# Editing a minibinder against a CENP-V/GFA domain-containing protein

The target was a CENP-V/GFA domain-containing protein from leotiomyceta.

Target sequence: MPLMKGRCACDEVQYTVSLGSADEARTSLCHCSSCKRAFGTDHGLTTKVPVESYSYTKGVPRQYTQDNGVVREFCRTCGTFLCEYGEQAADKFRYLVWGTLDEKERDMVPPKGEFFCSQRAKWMPEIPGVFHKQEIKE

Starting binder: QERPSEAEMRRVLRRILRRVLARARENGGASADDIMHAVFIDAAGDFDIDSDPRIDAIIEQLVREAFQ

Structure prediction before any mutation:
């Protein structure tokens, strides 16, 4: 069973993901404007995992709840964005910021989908191989 | 097990959207982009959002309609 580890930049907050099988994790790019602002780049990149698989093993993140019910968790010391979730699915999933996974874990969970592709930055190419079942039409 | 019909999907997504909008209104509103993101990640509770190519386009349409 895969065990993945991640942390914030200053190492005050650490987490593990304990999966029943590798296919329980799903990494996706999101091109919506909200993700661009939250991630500070041209897309969001998260690994969706079952909530029961996700545990903080050191420290406790600070939460920020947006007006729309999206909860973001981050390190209060260094500001690292760690995960987000929607309040209507809070008992189901966590969306981990892919870059907070330890380096060896990132290669195990490459992107499998792209969403809101109509909003992809015009200079950004499509990711090859991720549109097999999830192609987005404009 | 079965993929939902487009009509069923729209009904459920409208329910999620109404809840997101109500929450946002209580707190002074939110942009269409923030609403769209919230509906998408909330939809994981009801749909296999990773395998359905229709869902984000339908969400975009519903949010656009709500902000007209």
């Amino acid at each position: 069973m895969p065990l993945m580890k991640g942390r914030c930049a200053c190492d005050e907050v650490q987490y593990t993901v304990s999966l029943g099988s590798a296919d329980e994790a799903r990494t996706s790019l999101c091109h919506c404007s909200s993700c661009k602002r939250a991630f500070g780049t041209d897309h969001g990149l998260t690994t969706k995992v079952p909530v029961e698989s996700y545990s903080y093993t050191k420290g406790v993140p600070r939460q920020y709840t947006q007006d729309n019910g999206v909860v973001r968790e981050f390190c209060r010391t260094c500001g690292t964005f760690l995960c987000e979730y929607g309040e209507q699915a809070a008992d189901k999933f966590r969306y981990l910021v892919w870059g907070t996974l330890d380096e060896k874990e990132r290669d195990m969970v490459p992107p499998k989908g792209e969403f809101f592709c109509s909003q992809r930055a015009k200079w950004m190419p499509e990711i090859p191989g991720v549109f097999h079942k999830q192609e987005i039409k404009e | 097990q079965e993929r939902p019909s487009e009509a069923e999907m729209r009904r459920v997504l409208r329910r999620i959207l109404r809840r997101v909008l109500a929450r946002a209104r209580e707190n002074g509103g939110a942009s269409a982009d923030d609403i769209m993101h919230a509906v998408f990640i909330d939809a994981a509770g009801d749909f296999d959002i990773d395998s359905d190519p229709r869902i984000d386009a339908i969400i975009e349409q519903l949010v656009r309609e709500a902000f007209q």

All structures and binding outcomes here were predicted by computation, and none was measured.

## Step 1: R23T/D50F/D56I

Binder R23, on helix 1, formed a salt bridge with target E87. Loop residue D50 paired with target K48 and lay against R26, while D56, on helix 3, hydrogen-bonded to the backbone of target F116.

Together the edits were expected to enhance affinity, and this design became the incumbent. T23 only grazed the target, but F50 settled against target R26, K112, G113, F115 and F131, and I56 against F115, F116 and K133. Covering these aromatic rings with nonpolar side chains probably outweighed the lost polar bonds, though no single edit could be credited.

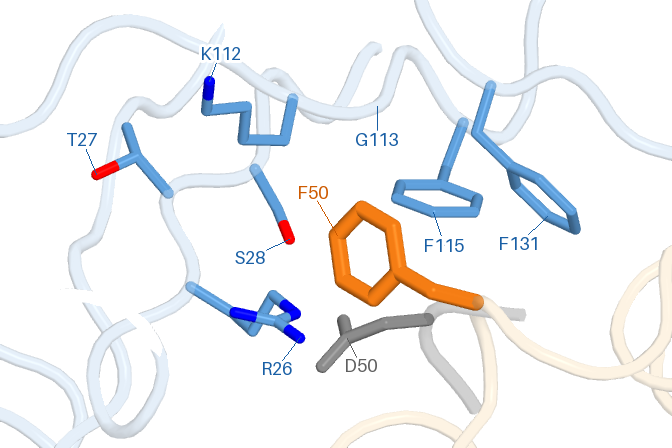
D50F, with the old side chain in gray, the new one in orange and target residues including R26, F115 and F131 in blue. Here and below, any dashes link polar atoms that lie close in one sampled model; the description keeps to bonds found in a majority of the models.

## Step 2: R18E/P53G/I56D

On helix 1, R18 had no lasting target contact. P53, early in helix 3, rested on target F131, K133 and Q134, and I56 covered target F115, F116 and K133.

Predicted affinity was about the same, so the incumbent stayed. E18 remained free, G53 made only glancing contact, and D56 recovered its bond to the target F116 backbone. Position 56 may accept either chemistry, unless the edits offset one another.

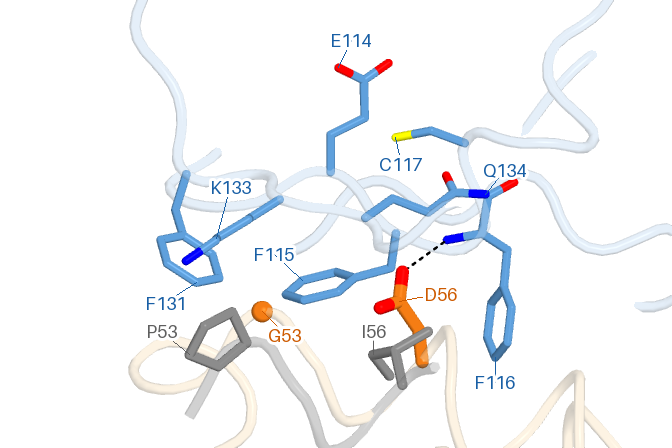
I56D and P53G beside target F115, F116, F131, K133 and Q134.

## Step 3: I41S/A44V/I58L

From helix 2, I41 pressed against V70, Y85, G86 and Y95 on the target's strands, and A44 met target F93. I58, on helix 3, brushed target I136.

This combination was expected to hurt badly and was dropped. S41 scarcely reached its neighbors, V44 shifted to target K48 and Y95, and L58 lost contact. A small polar serine leaving a hydrophobic patch uncovered was a likely cause, though the other edits may have contributed.

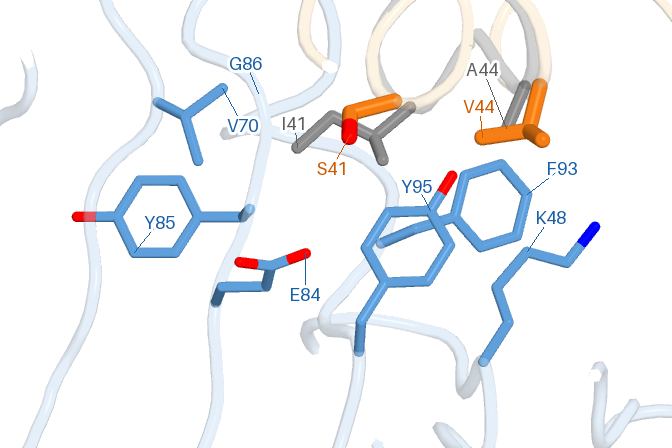
I41S and A44V with target K48, V70, Y85, F93 and Y95.

## Step 4: I41L

Here only I41 changed, trading its branching pattern for leucine's over target V70, Y85, G86 and Y95.

The swap was expected to help, and it was carried forward. L41 lay against target V70, E84, Y85 and Y95, keeping the hydrogen bond from its backbone to Y95. The two side chains are equal in size, so the gain probably came from shape, with leucine branching farther from the helix. Leucine also tends to favor helices.

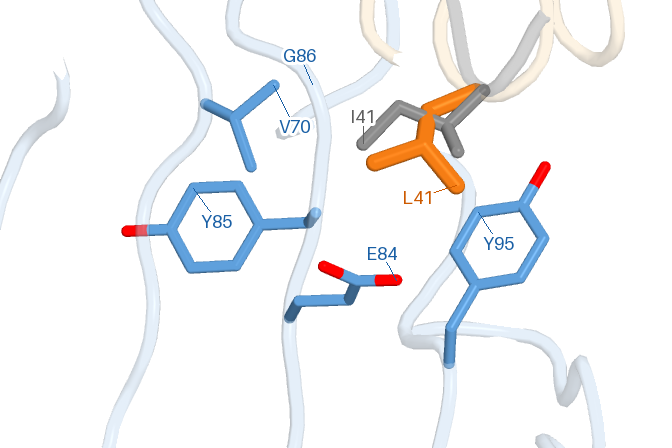
I41L among target V70, E84, Y85, G86 and Y95.

## Step 5: D33A/A57M/I58L

D33, on helix 2, touched target S33. In the incumbent, A57 and I58 both leaned on target I136.

The edits were expected to reduce affinity and were not kept. A33 still met target S33, but M57 turned to target K133 and L58 disengaged, so neither held I136. Binder P53 also lost its backbone bond to target Q134. The longer methionine may have displaced the target's C-terminal loop.

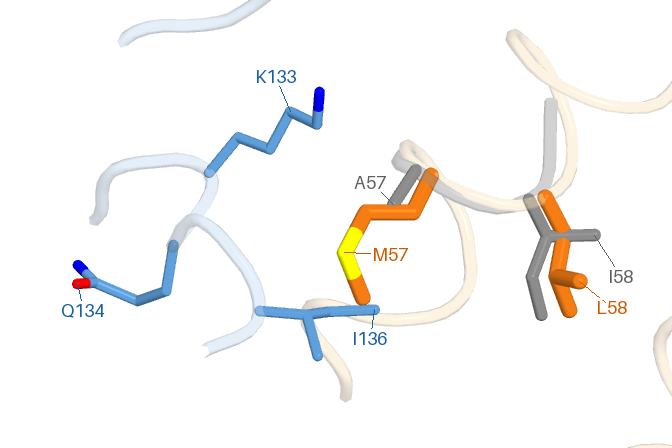
A57M and I58L near target K133, Q134 and I136.

## Step 6: E60R

E60, on helix 3, lay against target F116 and formed a salt bridge with target K133.

Reversing its charge was expected to hurt, and the incumbent stood. R60 hydrogen-bonded to target Q119 but gave up both earlier partners, while binder P53 and R54 lost contacts along the target's C-terminal loop. The acid probably helped tether that loop through the lysine.

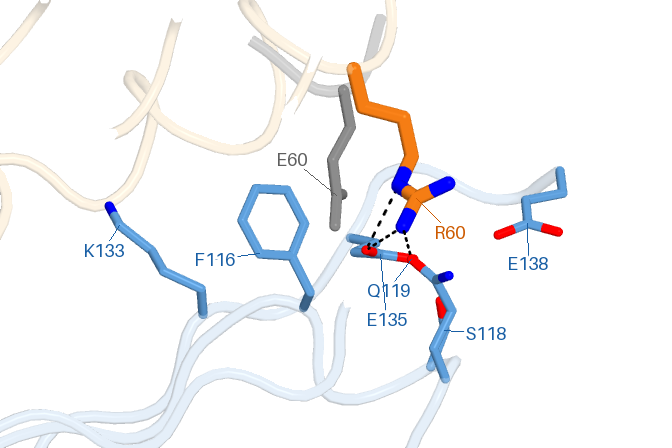
E60R with target F116, Q119, K133 and nearby residues.

## Step 7: I49P/E60R

I49, in the loop after helix 2, rested on target F115, and E60 paired with target K133.

The pair was expected to reduce affinity and was set aside. P49 still touched target F115. R60 found hydrogen bonds to target S118 and Q119 and a salt bridge to E138, yet these apparently did not make up for losing K133. Because E60R was unfavorable alone, the proline's own effect was unclear.

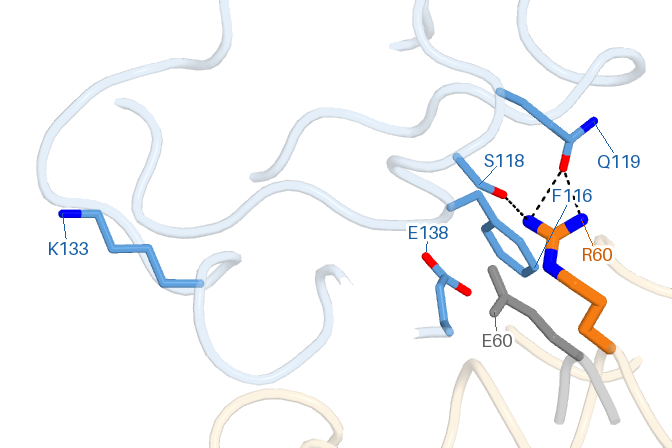
E60R amid target F116, S118, Q119, K133 and E138.

## Step 8: T23R/E60R

T23 only skimmed target D67, N68, G69 and E87, whereas E60 held target F116 and K133.

A large reduction in affinity was expected, leaving the incumbent in place. R23 regained its salt bridge to target E87, but binder N27 lost its bond to the target D67 backbone, and R60 hardly engaged. The drop exceeded that for E60R alone, suggesting that arginine at 23 carried its own cost, perhaps by shifting the target loop around D67.

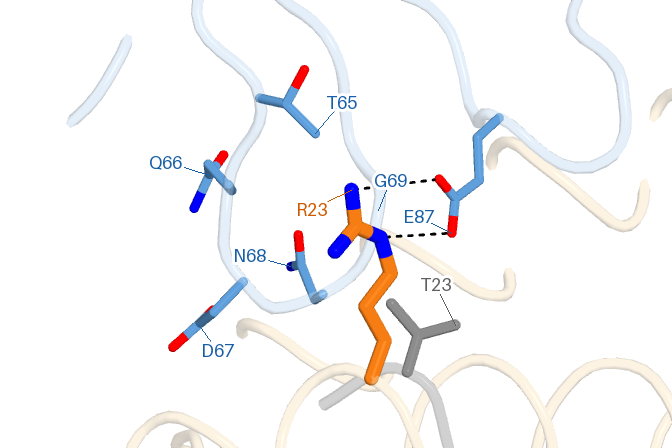
T23R facing target D67, N68, G69 and E87.

## Step 9: R10A/R19Y/R54K

On helix 1, R10 grazed target I136 and K137, and R19 lay on target Q88. On helix 3, R54 contacted target Q134 and I136.

Replacing these arginines was expected to hurt, so they stayed. Y19 preserved the contact with target Q88, but A10 touched nothing and K54 only brushed target K133. Binder Q61 and R64 also lost contacts, again suggesting a looser hold on the target's C-terminal loop.

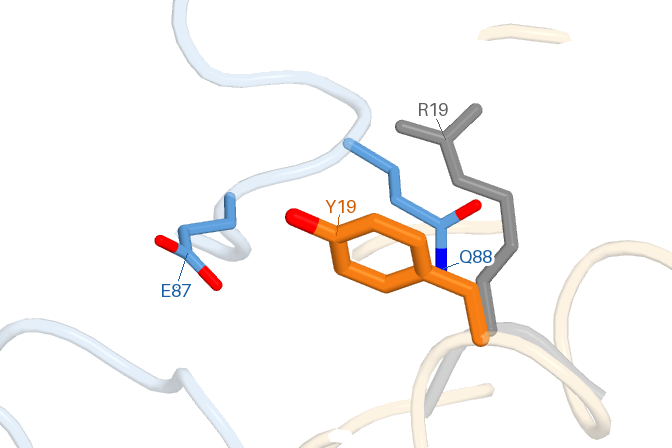
R19Y next to target E87 and Q88.

## Step 10: N27E/D52Y/I56P

N27, on helix 1, hydrogen-bonded to the backbone of target D67. Loop residue D52 skimmed target F131, and I56 covered target F115, F116 and K133.

The set was expected to reduce affinity and went no further. E27 brought a negative charge close to target D67, Y52 found no partner, and P56 lost target K133. Charge repulsion and a proline within helix 3 were both plausible causes.

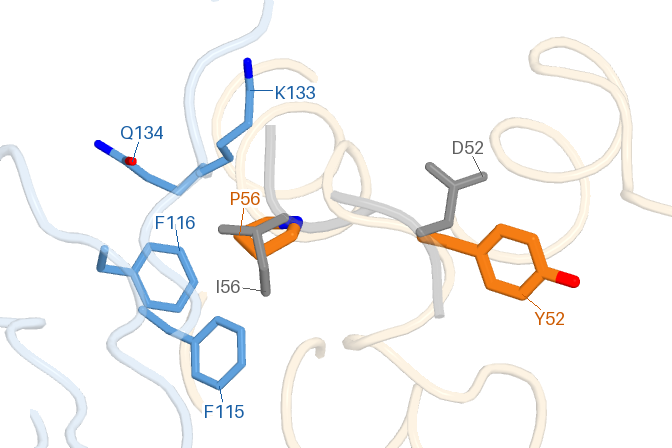
I56P and D52Y with target F115, F116, K133 and Q134.

## Step 11: T23R/D42N/P53D

T23 made only light contact. D42, on helix 2, hydrogen-bonded to the backbone of target E87 and Q88 and to the Q88 side chain. P53 shared a backbone bond with target Q134.

These edits were expected to hurt and were discarded. R23 again paired with target E87. N42 bonded to the target backbone from E87 to A89 but lost the Q88 side-chain bond, and D53 retained only target F131. An amide may suit this loop less well than a carboxylate, though any of the edits could have been responsible.

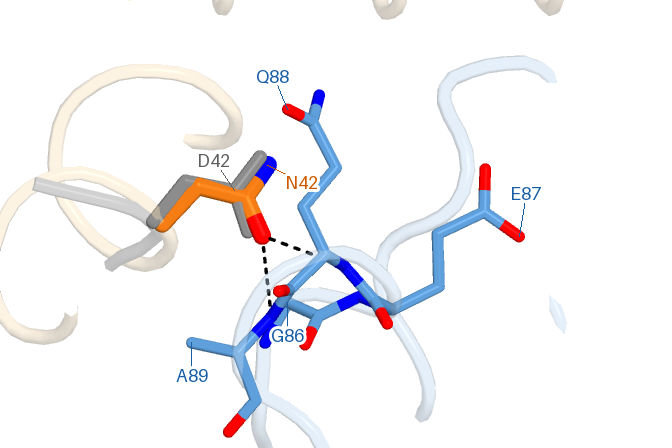
D42N against target G86, E87, Q88 and A89.

## Step 12: A22R/D42N/A57D

A22, on helix 1, was clear of the target. D42 gripped the target's E87–Q88 loop, and A57 sat against target I136.

Lower affinity was expected, and the incumbent was retained. R22 made no contact, N42 again lacked the bond to the target Q88 side chain, and D57 left target I136. A charge facing that nonpolar residue was probably unwelcome, although its effect could not be separated from that of D42N.

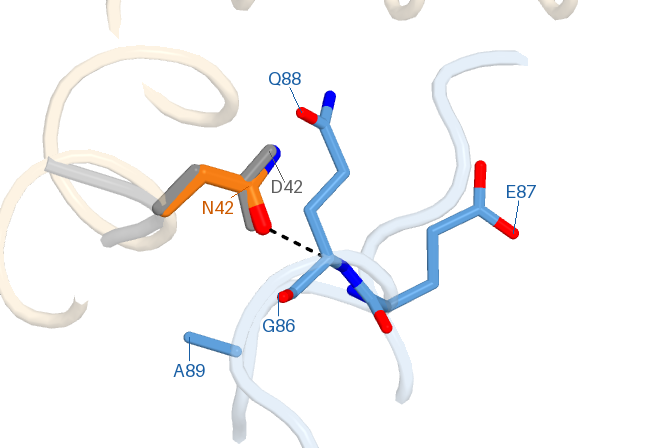
D42N alongside target residues G86 to A89.

## Step 13: M36Q/P53G

M36, on helix 2, lay on target F116. P53 rested against target F131, K133 and Q134, with a backbone bond to the last.

The two edits were expected to enhance affinity, and both entered the incumbent. Q36 still met target F116, while G53 kept the backbone bond but shed the proline's packing. The contacts did not explain the gain. Glutamine might suit a partly exposed site, or glycine might ease the backbone pairing, but neither was tested alone.

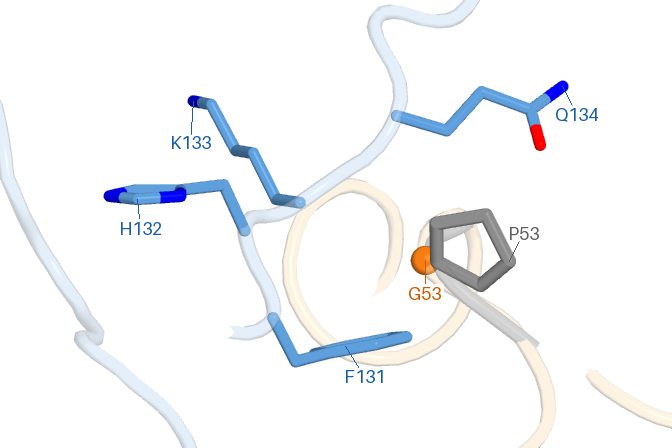
P53G beside target F131, H132, K133 and Q134.

## Step 14: V20I/I49P/E60R

V20, on helix 1, lightly touched target N68 and Q88. I49 lay on target F115, and E60 paired with target K133.

The combination was expected to hurt and was not adopted. I20 reached target N68 and P49 kept F115, while R60 exchanged target K133 for a hydrogen bond to S118. Binder N27 and L41 lost hydrogen bonds too. The charge reversal may have been enough to account for the result.

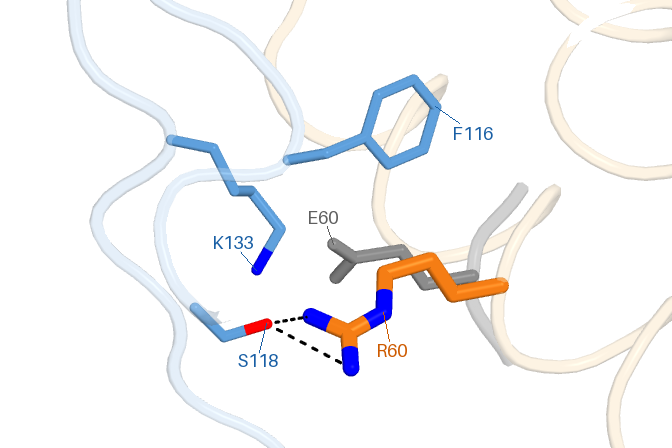
E60R near target F116, S118 and K133.

## Step 15: D48E/F50W

In the binder's loop, D48 formed a salt bridge with target R26, and F50 nestled among target R26, K112, G113, F115 and F131.

Enlarging both was expected to reduce affinity, so neither edit was kept. W50 added target T27 and S28, but E48 lost the salt bridge and binder L41 lost its bond to target Y95. The broader ring apparently did not repay those losses, and may itself have crowded the site.

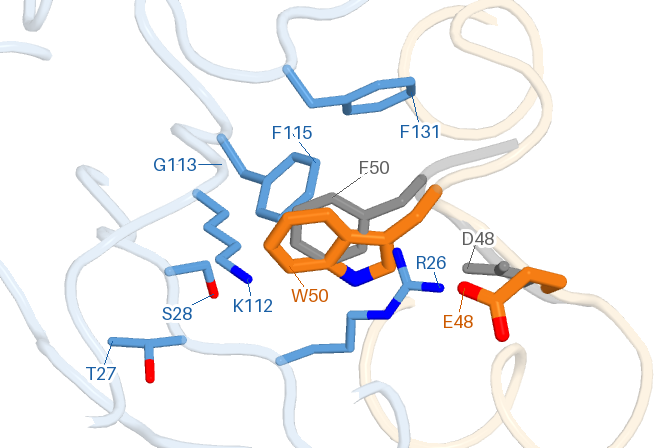
F50W and D48E with target R26, T27, S28, F115 and F131.

## Step 16: A57V/E60R

Along one face of helix 3, A57 contacted target I136, and E60 met target F116 and K133.

The incumbent remained, as the edits were expected to hurt. V57 merely grazed target Q134, R60 paired with target E135, and binder G53 lost its backbone bond to target Q134. Once more, a different salt bridge seemed a poor substitute, and extra bulk at 57 may have added to the cost.

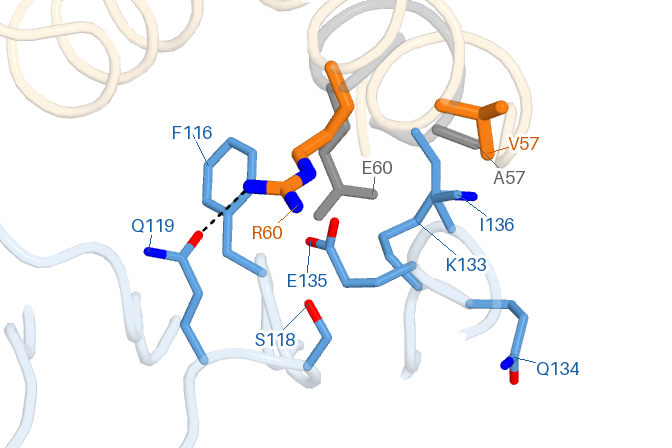
E60R and A57V by target F116, K133, Q134, E135 and I136.

## Step 17: N27I/D33E

N27 lay against target D67 and bonded to its backbone, while D33 touched target S33.

This pair was expected to reduce affinity and was left behind. E33 kept its contact, but I27 had no steady partner, although binder A24 picked up a backbone bond to target D67. Losing the asparagine's hydrogen-bonding amide was the likelier explanation.

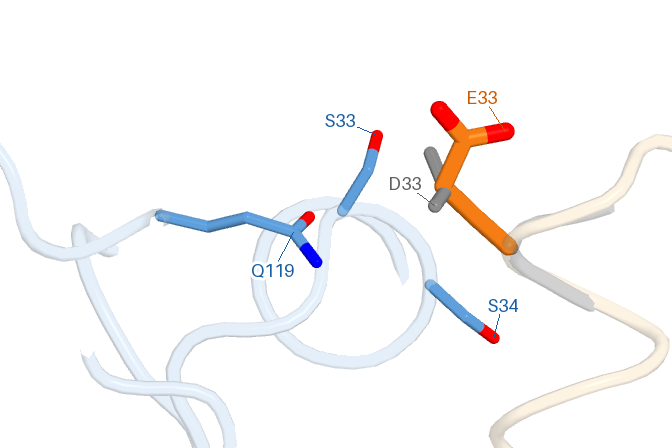
D33E with target S33, S34 and Q119.

## Step 18: L41N

L41 covered target V70, E84, Y85, G86 and Y95.

Asparagine was expected to hurt, and leucine stayed. N41 gained a hydrogen bond to target E84 and kept Y95, but gave up packing with V70, Y85 and G86. As the only edit, it supported the inference that this patch favors nonpolar coverage over an added polar bond.

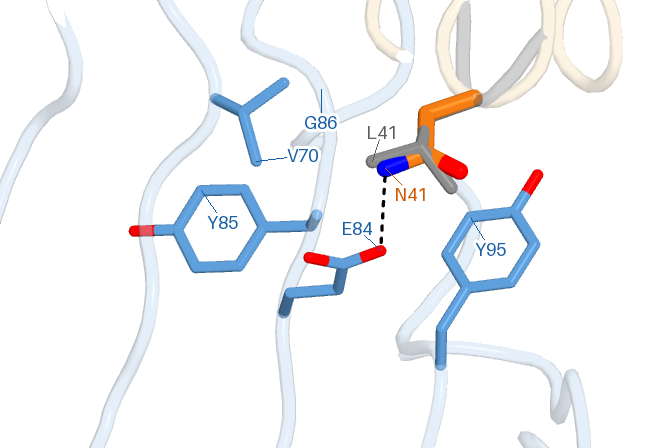
L41N over target V70, E84, Y85, G86 and Y95.

## Step 19: E60R

With Q36 and G53 now in the binder, E60 still lay on target F116 and paired with target K133.

The edit was expected to reduce affinity here too, and was rejected. R60 kept target F116 and bonded to Q119, as did binder D33 and Q36. These additions apparently could not replace the salt bridge to target K133, which every E60R variant lacked.

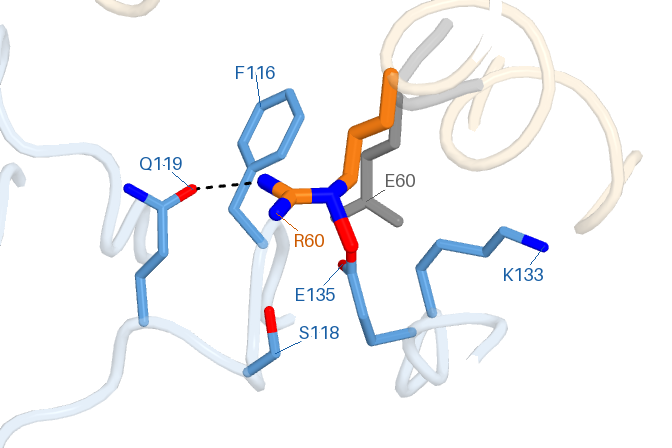
E60R among target F116, S118, Q119, K133 and E135.

## The best design

The best design came from step 13 and carried R23T/M36Q/I41L/D50F/P53G/D56I. These edits were expected to enhance affinity greatly over the start, and the interface was modelled with confidence.

Final binder: QERPSEAEMRRVLRRILRRVLATARENGGASADDIQHAVFLDAAGDFDIFSDGRIIAIIEQLVREAFQ

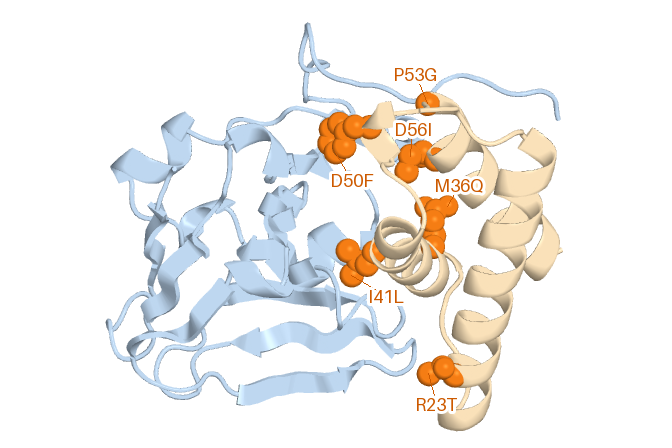
The whole final complex, with the target in pale blue, the binder in pale orange and side chains that differ from the start as orange spheres.

## What this target wants from a binder

The predictions favored nonpolar coverage of the target's aromatic surfaces. The clearest case was leucine at binder position 41, against target V70, Y85 and Y95. Binder F40, I49, F50 and I56 gathered around target F115, F116 and F131, although aspartate at 56 appeared tolerable.

Around these, the predictions favored specific polar partners, most clearly glutamate at 60 for target K133. Combined edits also pointed to asparagine at 27 for the target D67 backbone, aspartate at 42 for target E87 and Q88, and aspartate at 48 for target R26. Binder H37 bonded to target E84 but was never varied. Small residues at 23, 53 and 57 and glutamine at 36 belonged to the favored design, without individual proof.

The predictions disfavored a polar residue at 41 and arginine at 60. Less certainly, they disfavored arginine at 23, an acid at 27, and bulk or charge at 57. New contacts seldom compensated for a loosened hold on the target's C-terminal loop.